Designing a minibinder against a Bacteroidota thioredoxin

The binder covers a patch of thioredoxin made of charged loops and exposed backbone, bordered by hydrophobic side chains and the end of the last helix. The binder is a 70-residue chain that meets this surface with an N-terminal loop and two helices. All structures and outcomes here are computed predictions, and none was measured in an experiment.

Target: MSISKDKEDANVTKPEYLTLESFKEKVWNFEENPEEWVYKGETPCVIDFYADWCKPCKMVAPIMDEMAQKYDGKVKIYKIDTDKERELATIFRIRSIPSVLFVPSEGKPSMKTGALPKESYIQIIDNELLKNK

Starting binder: NFNFNSVSEAEQERGVRFGEIARALAERVRRELRALGLAAEAERLGRRLFQYLRASFRRDPERFFAEYGQ

Backbone model:
């Protein structure tokens, strides 16, 4: 008897929340490389800098949920709570939120500030991180 | 500390191409080891190969593509 595979239904991929320590482990250990961006991930990633009080961030949150599912296995979606992770907010010079960082597998990341429409995030990921046609 | 404003199109394309090549090679190793029943080794060695390829790319991108880009 073949058994249907249903793990995807029970374990929907969601954005992963980063702390200072998991950021250093998964993205960039700035203590080891303080003068140079040295990305540690195998896939590109997107990092959503937010705070709970930020109303435009609440518009971006469901978009990031959707992107985590859409790009599962191709692009990792992260979130950083700027109220909890103040050192990370300082390192990235976050002055307005939401701010979304787009990180290629190699090369320097780019930041977009402000809430964008979902299609804009899809175009940025497809064209700049994945180079899809 | 560092410039996040722009990356040239050529640098962006090179980084994407690196990622595609390195992921394909690491996944091939993972796939082959998983077929032998060595799933834990597959993940560990796949990650190790990816990081080796990344170091090679960062040291000399032109040589990296000459060796692995075919």
């Amino acid at each position: 008897m073949s058994i249907s595979k249903d793990k995807e239904d029970a374990n929907v991929t969601k954005p992963e929340y980063l702390t200072l320590e998991s950021f250093k482990e998964k993205v960039w250990n700035f203590e080891e490389n303080p003068e140079e961006w040295v990305y540690k991930g195998e896939t590109p990633c997107v990092i959503d800098f937010y705070a709970d009080w930020c109303k435009p961030c609440k518009m971006v949150a469901p978009i990031m949920d959707e992107m985590a599912q859409k790009y599962d296995g191709k692009v990792k979606i992260y979130k950083i709570d700027t109220d909890k992770e103040r050192e990370l907010a300082t390192i990235f010079r976050i002055r307005s939120i939401p701010s979304v960082l787009f990180v290629p597998s190699e090369g320097k990341p780019s930041m977009k500030t402000g809430a964008l429409p979902k299609e804009s995030y899809i175009q940025i990921i497809d064209n700049e991180l994945l180079k899809n046609k | 500390n560092f410039n996040f404003n722009s990356v040239s199109e050529a640098e962006q394309e090179r980084g994407v191409r690196f990622g595609e090549i390195a992921r394909a090679l690491a996944e091939r190793v993972r796939r082959e080891l998983r077929a032998l029943g060595l799933a834990a080794e597959a993940e560990r060695l796949g990650r190790r190969l990816f990081q080796y390829l990344r170091a090679s790319f960062r040291r000399d991108p032109e040589r990296f593509f000459a060796e692995y880009g075919q």

Each mutant is built on the baseline, the best design so far, and compared with it. Edits always refer to binder residues.

Q: Gln12 packs on the target's Glu128 and hydrogen-bonds to its Lys131, Phe50 rests on its Glu42, and Gln51 bonds to its Lys40 backbone. What do Gln12Glu, Phe50Met and Gln51Asp do?

A: Predicted affinity falls, and no reliable pose emerges. The new acids may be unwelcome near the target's glutamates, though the lost ring could also matter.

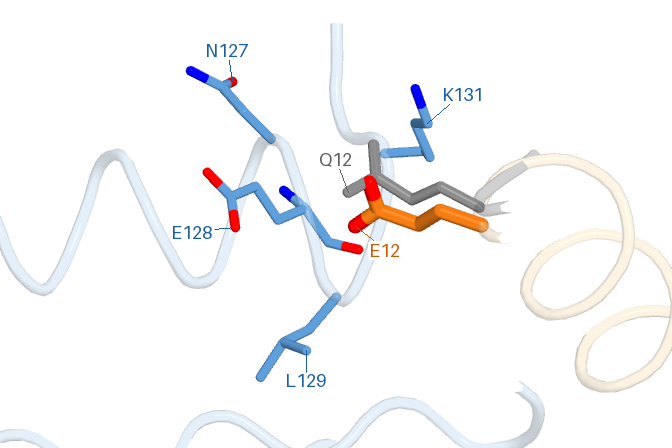
Gln12Glu near the target's Glu128 and Lys131, with the old side chain gray, the new one orange and target residues blue. Here and below, any dashes link polar atoms that lie close in one sampled model; the text counts only contacts that most of the models share.

Q: Asn1 grazes the target's Glu35 and Arg93, Phe4 packs on its Phe92 and Pro109, and Arg58 contacts its Val38, Tyr39 and Glu106. What follows from Asn1Ser, Phe4Asp and Arg58Met?

A: Predicted affinity falls, with the binder's placement uncertain. Aspartate probably suits the hydrophobic patch poorly, and methionine cannot keep arginine's salt bridge to the target's Glu106.

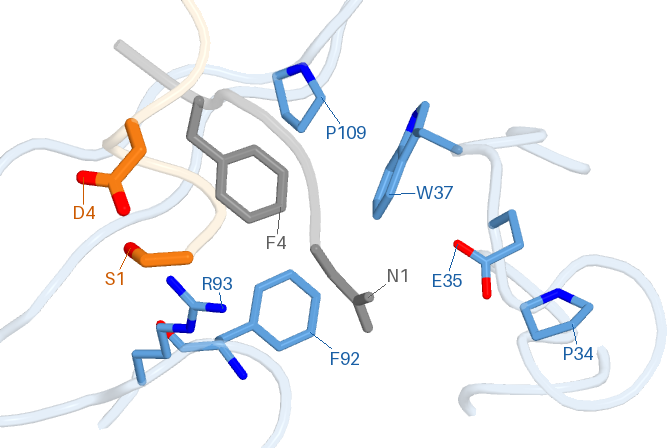
Phe4Asp and Asn1Ser, with the target's Glu35, Phe92, Arg93 and Pro109.

Q: In the binder's loop, Phe2 lies against the target's Trp28 and Trp37, and Val7 against its Lys108. How do Phe2Met and Val7Leu fare?

A: Predicted affinity rises sharply, and both edits enter the baseline. Leu7 packs on the target's Gly107, while Met2 has no steady partner. Binder Glu9 gains a salt bridge to the target's Lys131, although binder Arg23 loses its hydrogen bonds to the target's Glu42 and Ser105, and binder Glu27 nears that like-charged Glu42. The reshaped loop may let the binder seat better, but neither edit can be credited alone.

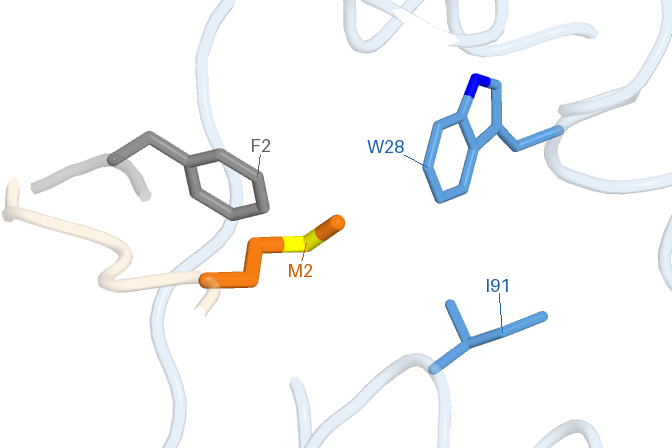
Phe2Met beside the target's Trp28 and Ile91.

Q: Met2 lacks a steady contact, and Phe4 packs on the target's Pro109 and Ser110. Gly15 brushes its Ser105 and Glu106, and Gly46 its Glu42. What about Met2Phe, Phe4Ala, Gly15Phe and Gly46Ala?

A: Predicted affinity falls steeply, and the pose becomes unreliable. Alanine at position 4 likely gives up useful packing, while a ring at 15 may crowd the interface.

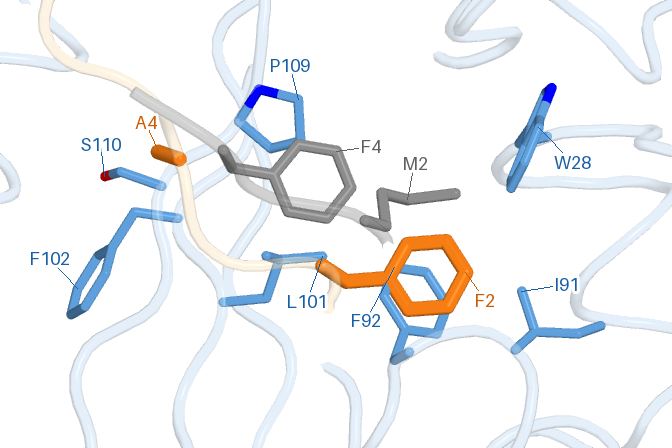
Phe4Ala and Met2Phe, with the target's Trp28, Phe92, Pro109 and Ser110.

Q: Asn1 and Met2 have no lasting partners, Val16 packs on the target's Leu130 and Lys131, and Gly46 grazes its Glu42. What comes of Asn1Gln, Met2Phe, Val16Thr and Gly46Ala?

A: There is a large fall in predicted affinity, with no trustworthy pose. Threonine puts a hydroxyl into a nonpolar contact, and restoring Phe2 may undo part of the earlier gain.

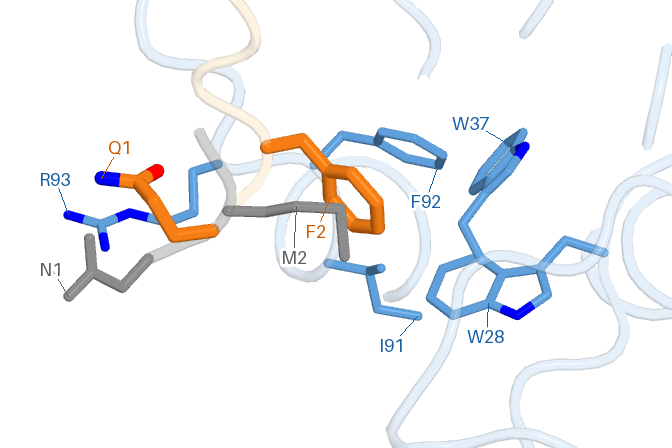
Met2Phe and Asn1Gln, with the target's Trp28, Trp37, Phe92 and Arg93.

Q: Val16 sits on the target's Leu130 and Lys131. Arg54, in the second helix, hydrogen-bonds to the target's backbone at Tyr39, Gly41 and Ser105 and forms a salt bridge with its Glu106. What do Val16Trp and Arg54Trp do?

A: Predicted affinity falls far, and the binder finds no convincing position. Tryptophan lacks arginine's charge and fan of hydrogen-bond donors, and it may be too bulky at 16.

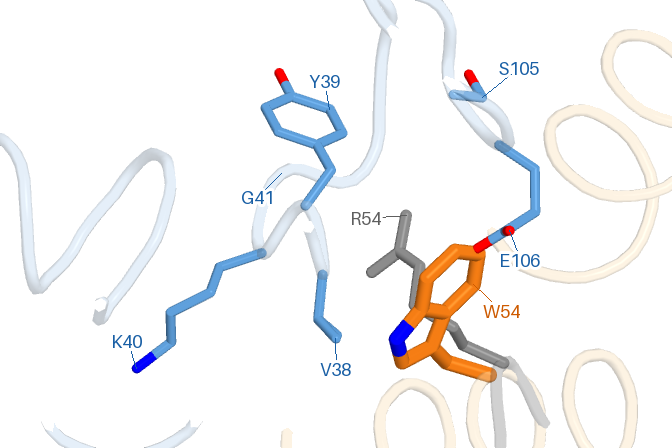
Arg54Trp among the target's Tyr39, Gly41, Ser105 and Glu106.

Q: Val16 meets the target's Leu130 and Lys131, Phe18 packs on its Glu106, and Gly46 and Phe50 lie by its Glu42. How do Val16Asn, Phe18Tyr, Gly46Tyr and Phe50Asn fare?

A: Predicted affinity falls heavily, leaving the pose unresolved. Asparagine at 16 and 50 plausibly removes nonpolar packing, though either tyrosine could contribute.

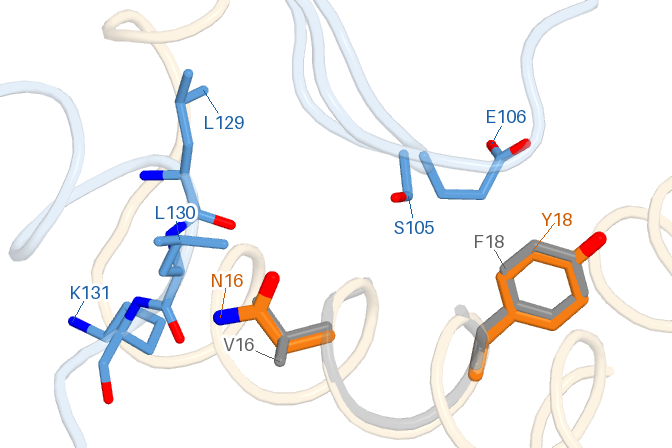
Val16Asn and Phe18Tyr, with the target's Glu106, Leu130 and Lys131.

Q: Glu9 pairs with the target's Lys131, Gly46 skims its Glu42, and Leu36 and Arg48 make no steady target contact. What happens with Glu9Asp, Leu36Arg, Gly46Ala and Arg48Glu?

A: The mutant's predicted affinity falls a long way, and its placement is unclear. Aspartate keeps the charge but may be too short for the salt bridge.

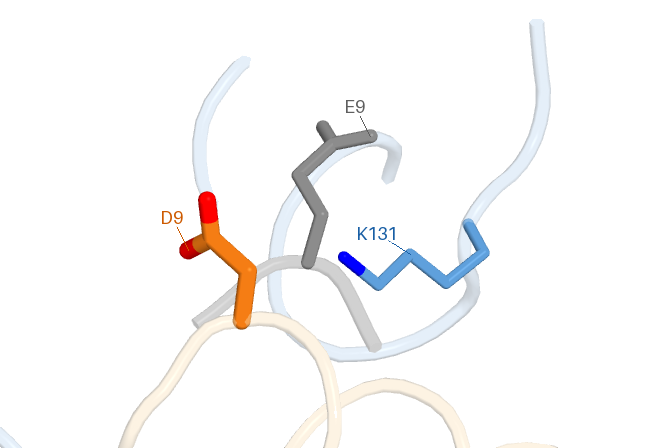
Glu9Asp and the target's Lys131.

Q: Arg23 now packs on the target's Thr43 and bonds to its Gly73 backbone, while Arg54 holds its backbone bonds and the salt bridge to the target's Glu106. What about Arg23Lys and Arg54Met?

A: Predicted affinity falls sharply, without a dependable pose. Methionine is long but offers neither charge nor a side-chain donor, making it the likelier cause, though lysine's effect is not isolated.

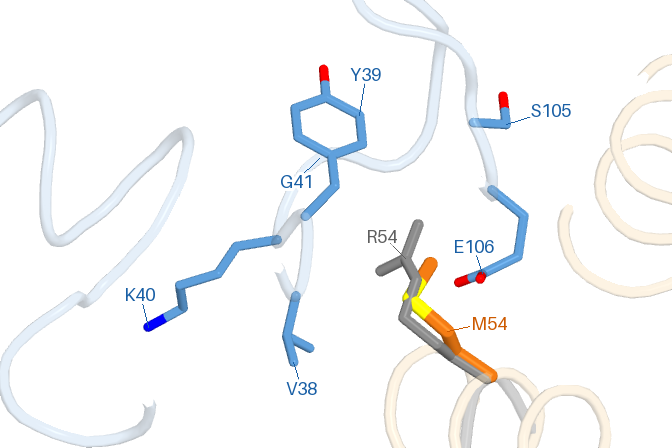
Arg54Met among the target's Tyr39, Gly41, Ser105 and Glu106.

Q: Glu9 pairs with the target's Lys131, Gln51 bonds to its Lys40 backbone, and Arg54 links its Tyr39, Gly41, Ser105 and Glu106. What follows from Glu9Gln, Gln51Gly and Arg54Tyr?

A: A steep fall in predicted affinity follows, and no pose is convincing. Both salt bridges lose their charged binder partner, and glycine may also loosen the second helix.

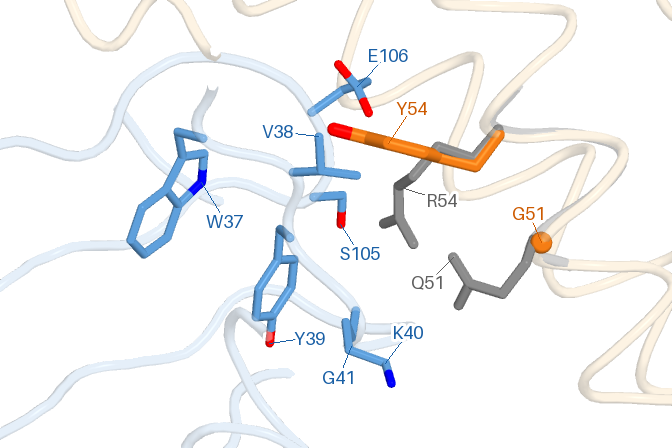
Arg54Tyr and Gln51Gly, with the target's Tyr39, Lys40, Ser105 and Glu106.

Q: Asn3 has no steady partner, and Gly46 only brushes the target's Glu42. What do Asn3Ser and Gly46Ala do?

A: Predicted affinity falls far. Both positions keep much the same surroundings, binder Arg23 regains its bonds to the target's Glu42 and Ser105, and binder Glu27 moves away from that glutamate. These contacts do not explain the loss.

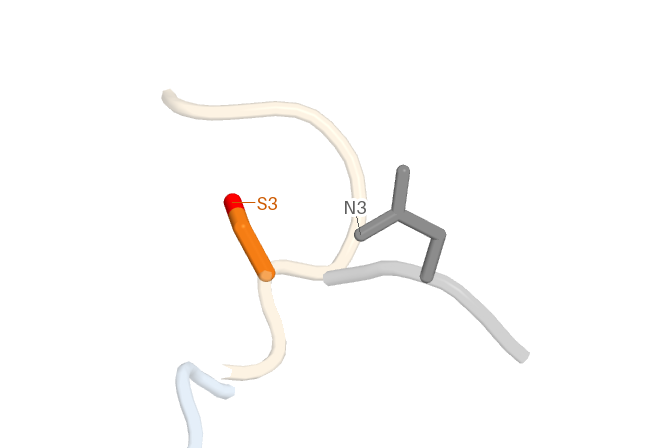
Asn3Ser, with no target residue close enough to be drawn.

Q: Asn3 and Leu36 lack steady target contacts, and Arg47 grazes the target's Glu42. How do Asn3Ser, Leu36Arg and Arg47Lys fare?

A: Predicted affinity rises, and all three join the baseline. Ser3 brushes the target's Lys108, Lys47 still grazes its Glu42, and Arg36 has no steady partner. Binder Met2 now packs on the target's Trp37 and Phe92, so a better-seated loop may be responsible. Asn3Ser and Leu36Arg each appeared in a losing mutant, a reminder that a group's result is no verdict on each member.

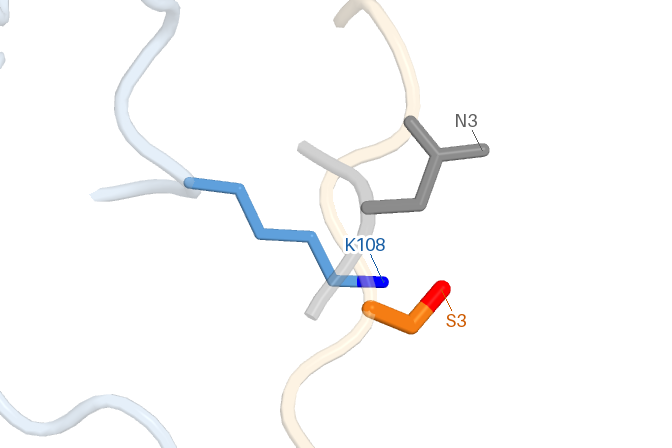
Asn3Ser beside the target's Lys108.

Q: Ser3 lightly touches the target's Lys108, Gln12 packs on and bonds to its Lys131, and Arg54 still joins its loop backbone and Glu106. What comes of Ser3Trp, Gln12His and Arg54Thr?

A: Predicted affinity falls heavily, and the pose is uncertain. Threonine is short and neutral, so it probably cannot span arginine's partners. The other edits may add to the cost.

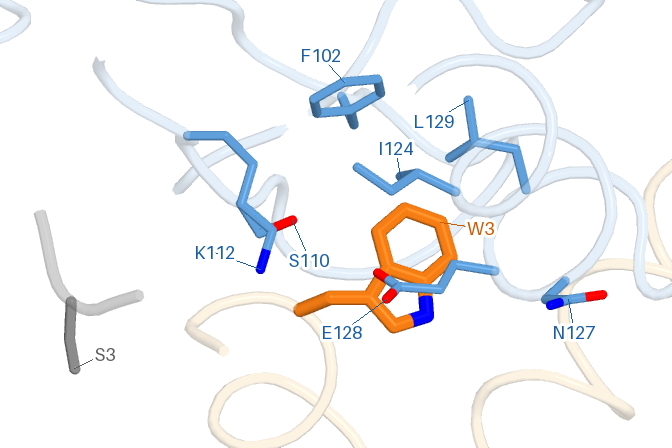
Ser3Trp, with the target's Phe102, Ser110, Lys112 and Glu128.

Q: Glu9 forms a salt bridge with the target's Lys131, and Arg23 packs on its Thr43. What happens with Glu9Asp and Arg23Gln?

A: The fall in predicted affinity is large. Asp9 now only grazes the target's Lys131, and Gln23 only skims its Glu42 and Thr43. Both replacements are shorter, which suggests that reach matters at one or both positions.

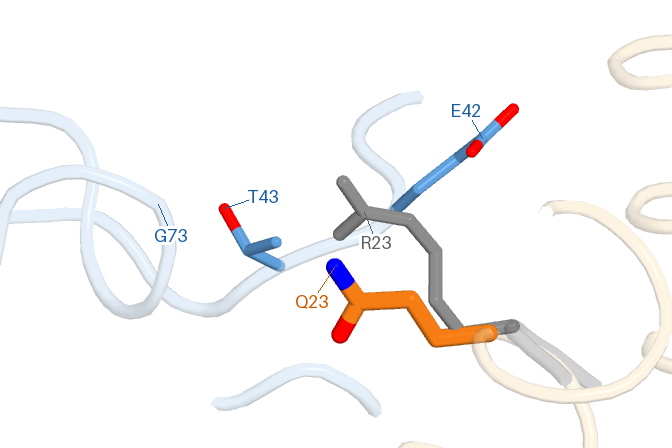
Arg23Gln near the target's Glu42, Thr43 and Gly73.

Q: Asn1 grazes the target's Arg93, Gly46 brushes its Glu42, Phe50 packs on that glutamate, and Ala55 has no steady partner. What about Asn1Trp, Gly46Ala, Phe50Tyr and Ala55Arg?

A: Predicted affinity rises, and all four are carried into the baseline. Tyr50 and Ala46 keep the old contacts, Trp1 and Arg55 have no lasting partners, and binder Arg54 loses its bond to the target's Gly41. The contacts leave the gain unexplained. Tyrosine may suit the polar surface, but no edit is isolated, and Gly46Ala also featured in several losses.

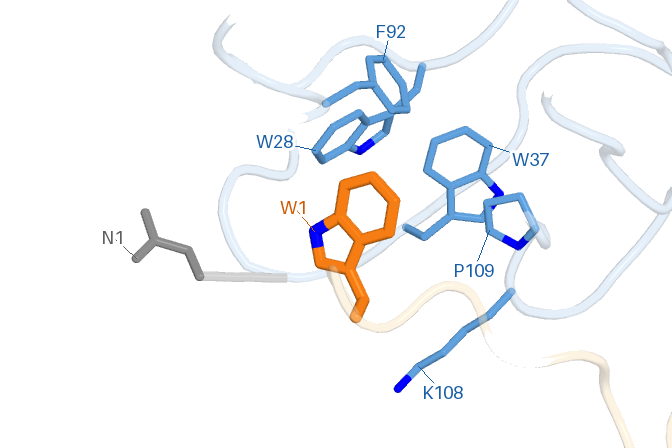
Asn1Trp, with the target's Trp28, Trp37, Phe92 and Pro109.

Q: Phe4 now nestles among the target's Phe92, Leu101, Pro109 and Met111. Glu20 lacks a steady partner, Ala46 grazes the target's Glu42, and Arg54 engages its Tyr39, Ser105 and Glu106. What do Phe4Ile, Glu20Gln, Ala46Ser and Arg54His do?

A: Predicted affinity falls steeply, with no reliable pose. Isoleucine may fill the hydrophobic patch less well than a flat ring, and histidine is shorter than arginine and mostly uncharged.

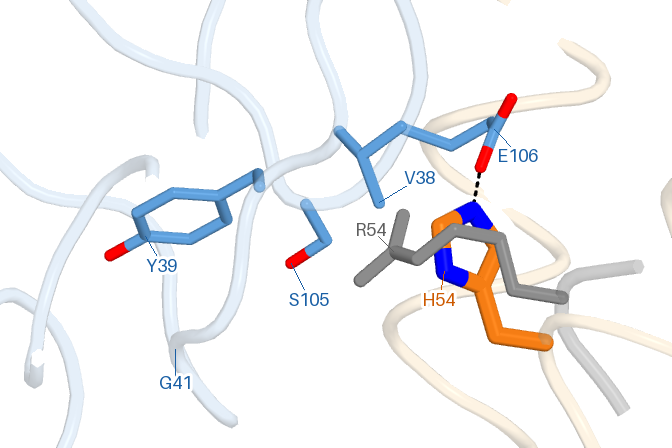
Arg54His among the target's Tyr39, Gly41, Ser105 and Glu106.

Q: Trp1 has no steady contact, and Gln51 skims the target's Val38 to Lys40. Arg54 and Arg58 both pair with its Glu106, and Arg58 also reaches its Glu36 and Trp37 backbone. How do Trp1Phe, Gln51Met, Arg54Leu and Arg58Lys fare?

A: Predicted affinity falls far, and the binder's position is unsettled. Leucine cannot supply polar bonds, while lysine keeps the charge but may bridge several partners less readily than arginine.

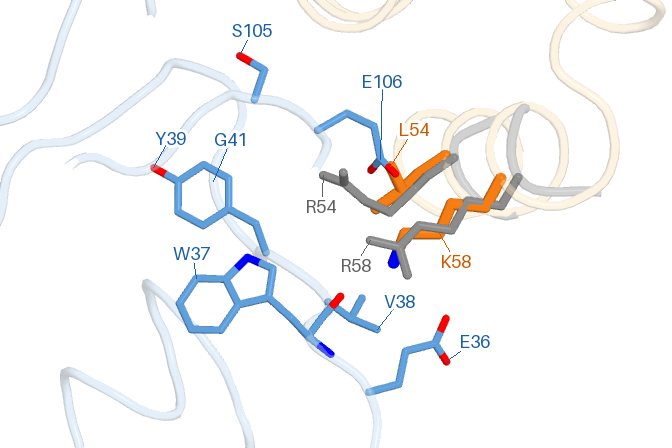
Arg54Leu and Arg58Lys, with the target's Glu36, Trp37, Tyr39 and Glu106.

Q: Met2 packs on the target's Phe92, Ser6 hydrogen-bonds to its Glu128, and Arg58 bridges its Glu36 and Glu106. What follows from Met2Leu, Ser6Leu and Arg58Met?

A: Predicted affinity falls sharply, and no credible pose remains. Losing the serine hydroxyl and the arginine charge probably leaves acidic target groups without partners.

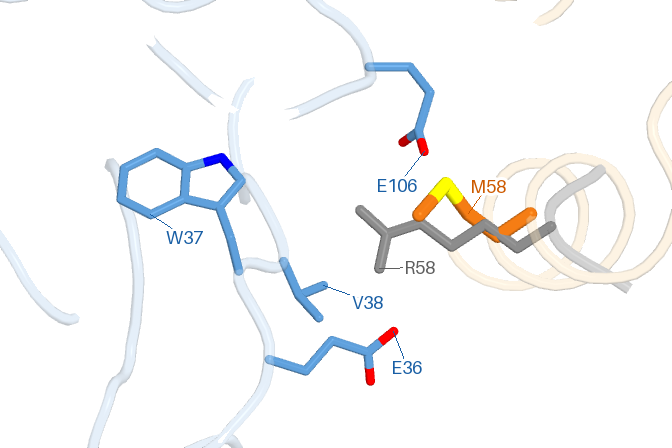
Arg58Met near the target's Glu36, Trp37, Val38 and Glu106.

The best design overall carries Asn1Trp, Phe2Met, Asn3Ser, Val7Leu, Leu36Arg, Gly46Ala, Arg47Lys, Phe50Tyr and Ala55Arg. Its predicted affinity is far above that of the starting binder, and its interface is modelled with confidence.

Final binder: WMSFNSLSEAEQERGVRFGEIARALAERVRRELRARGLAAEAERLAKRLYQYLRRSFRRDPERFFAEYGQ

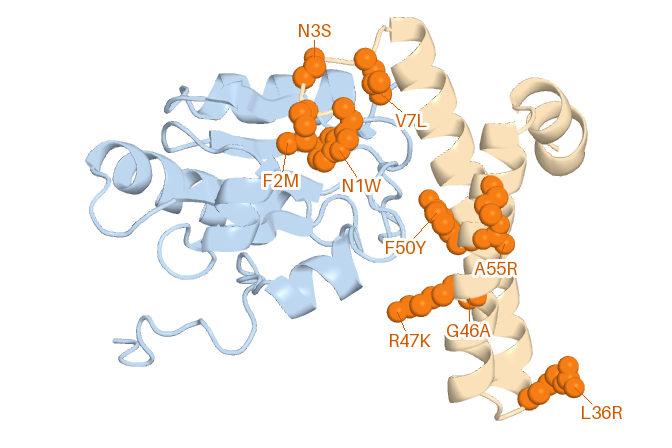
The whole final complex, with the target pale blue, the binder pale orange and side chains that differ from the start as orange spheres.

The predictions favor arginine at binder positions 54 and 58, where long, positive side chains meet the target's Glu106, Glu36 and exposed loop backbone. Every mutant that replaced either one lost predicted affinity, though always alongside other edits. Binder Phe18 and Phe57 also pack on the target's Glu106. Nearby, the favored design places Tyr50 and Arg30 against the target's Glu42, and Arg23 against its Thr43.

In the binder's loop, the predictions favor phenylalanine at 4 for the hydrophobic patch around the target's Phe92 and Pro109, supported by flexible Met2, nonpolar Leu7 and a Ser6 hydroxyl facing the target's Glu128. Around the target's Leu130 and Lys131, they favor full-length glutamate at binder position 9, glutamine at 12 and compact, nonpolar valine at 16.

The models argue against neutralizing or shortening the salt-bridge partners, removing the ring at binder position 4, and putting polar or bulky residues at 16. Because the edits came in groups, these preferences remain inferences about individual positions.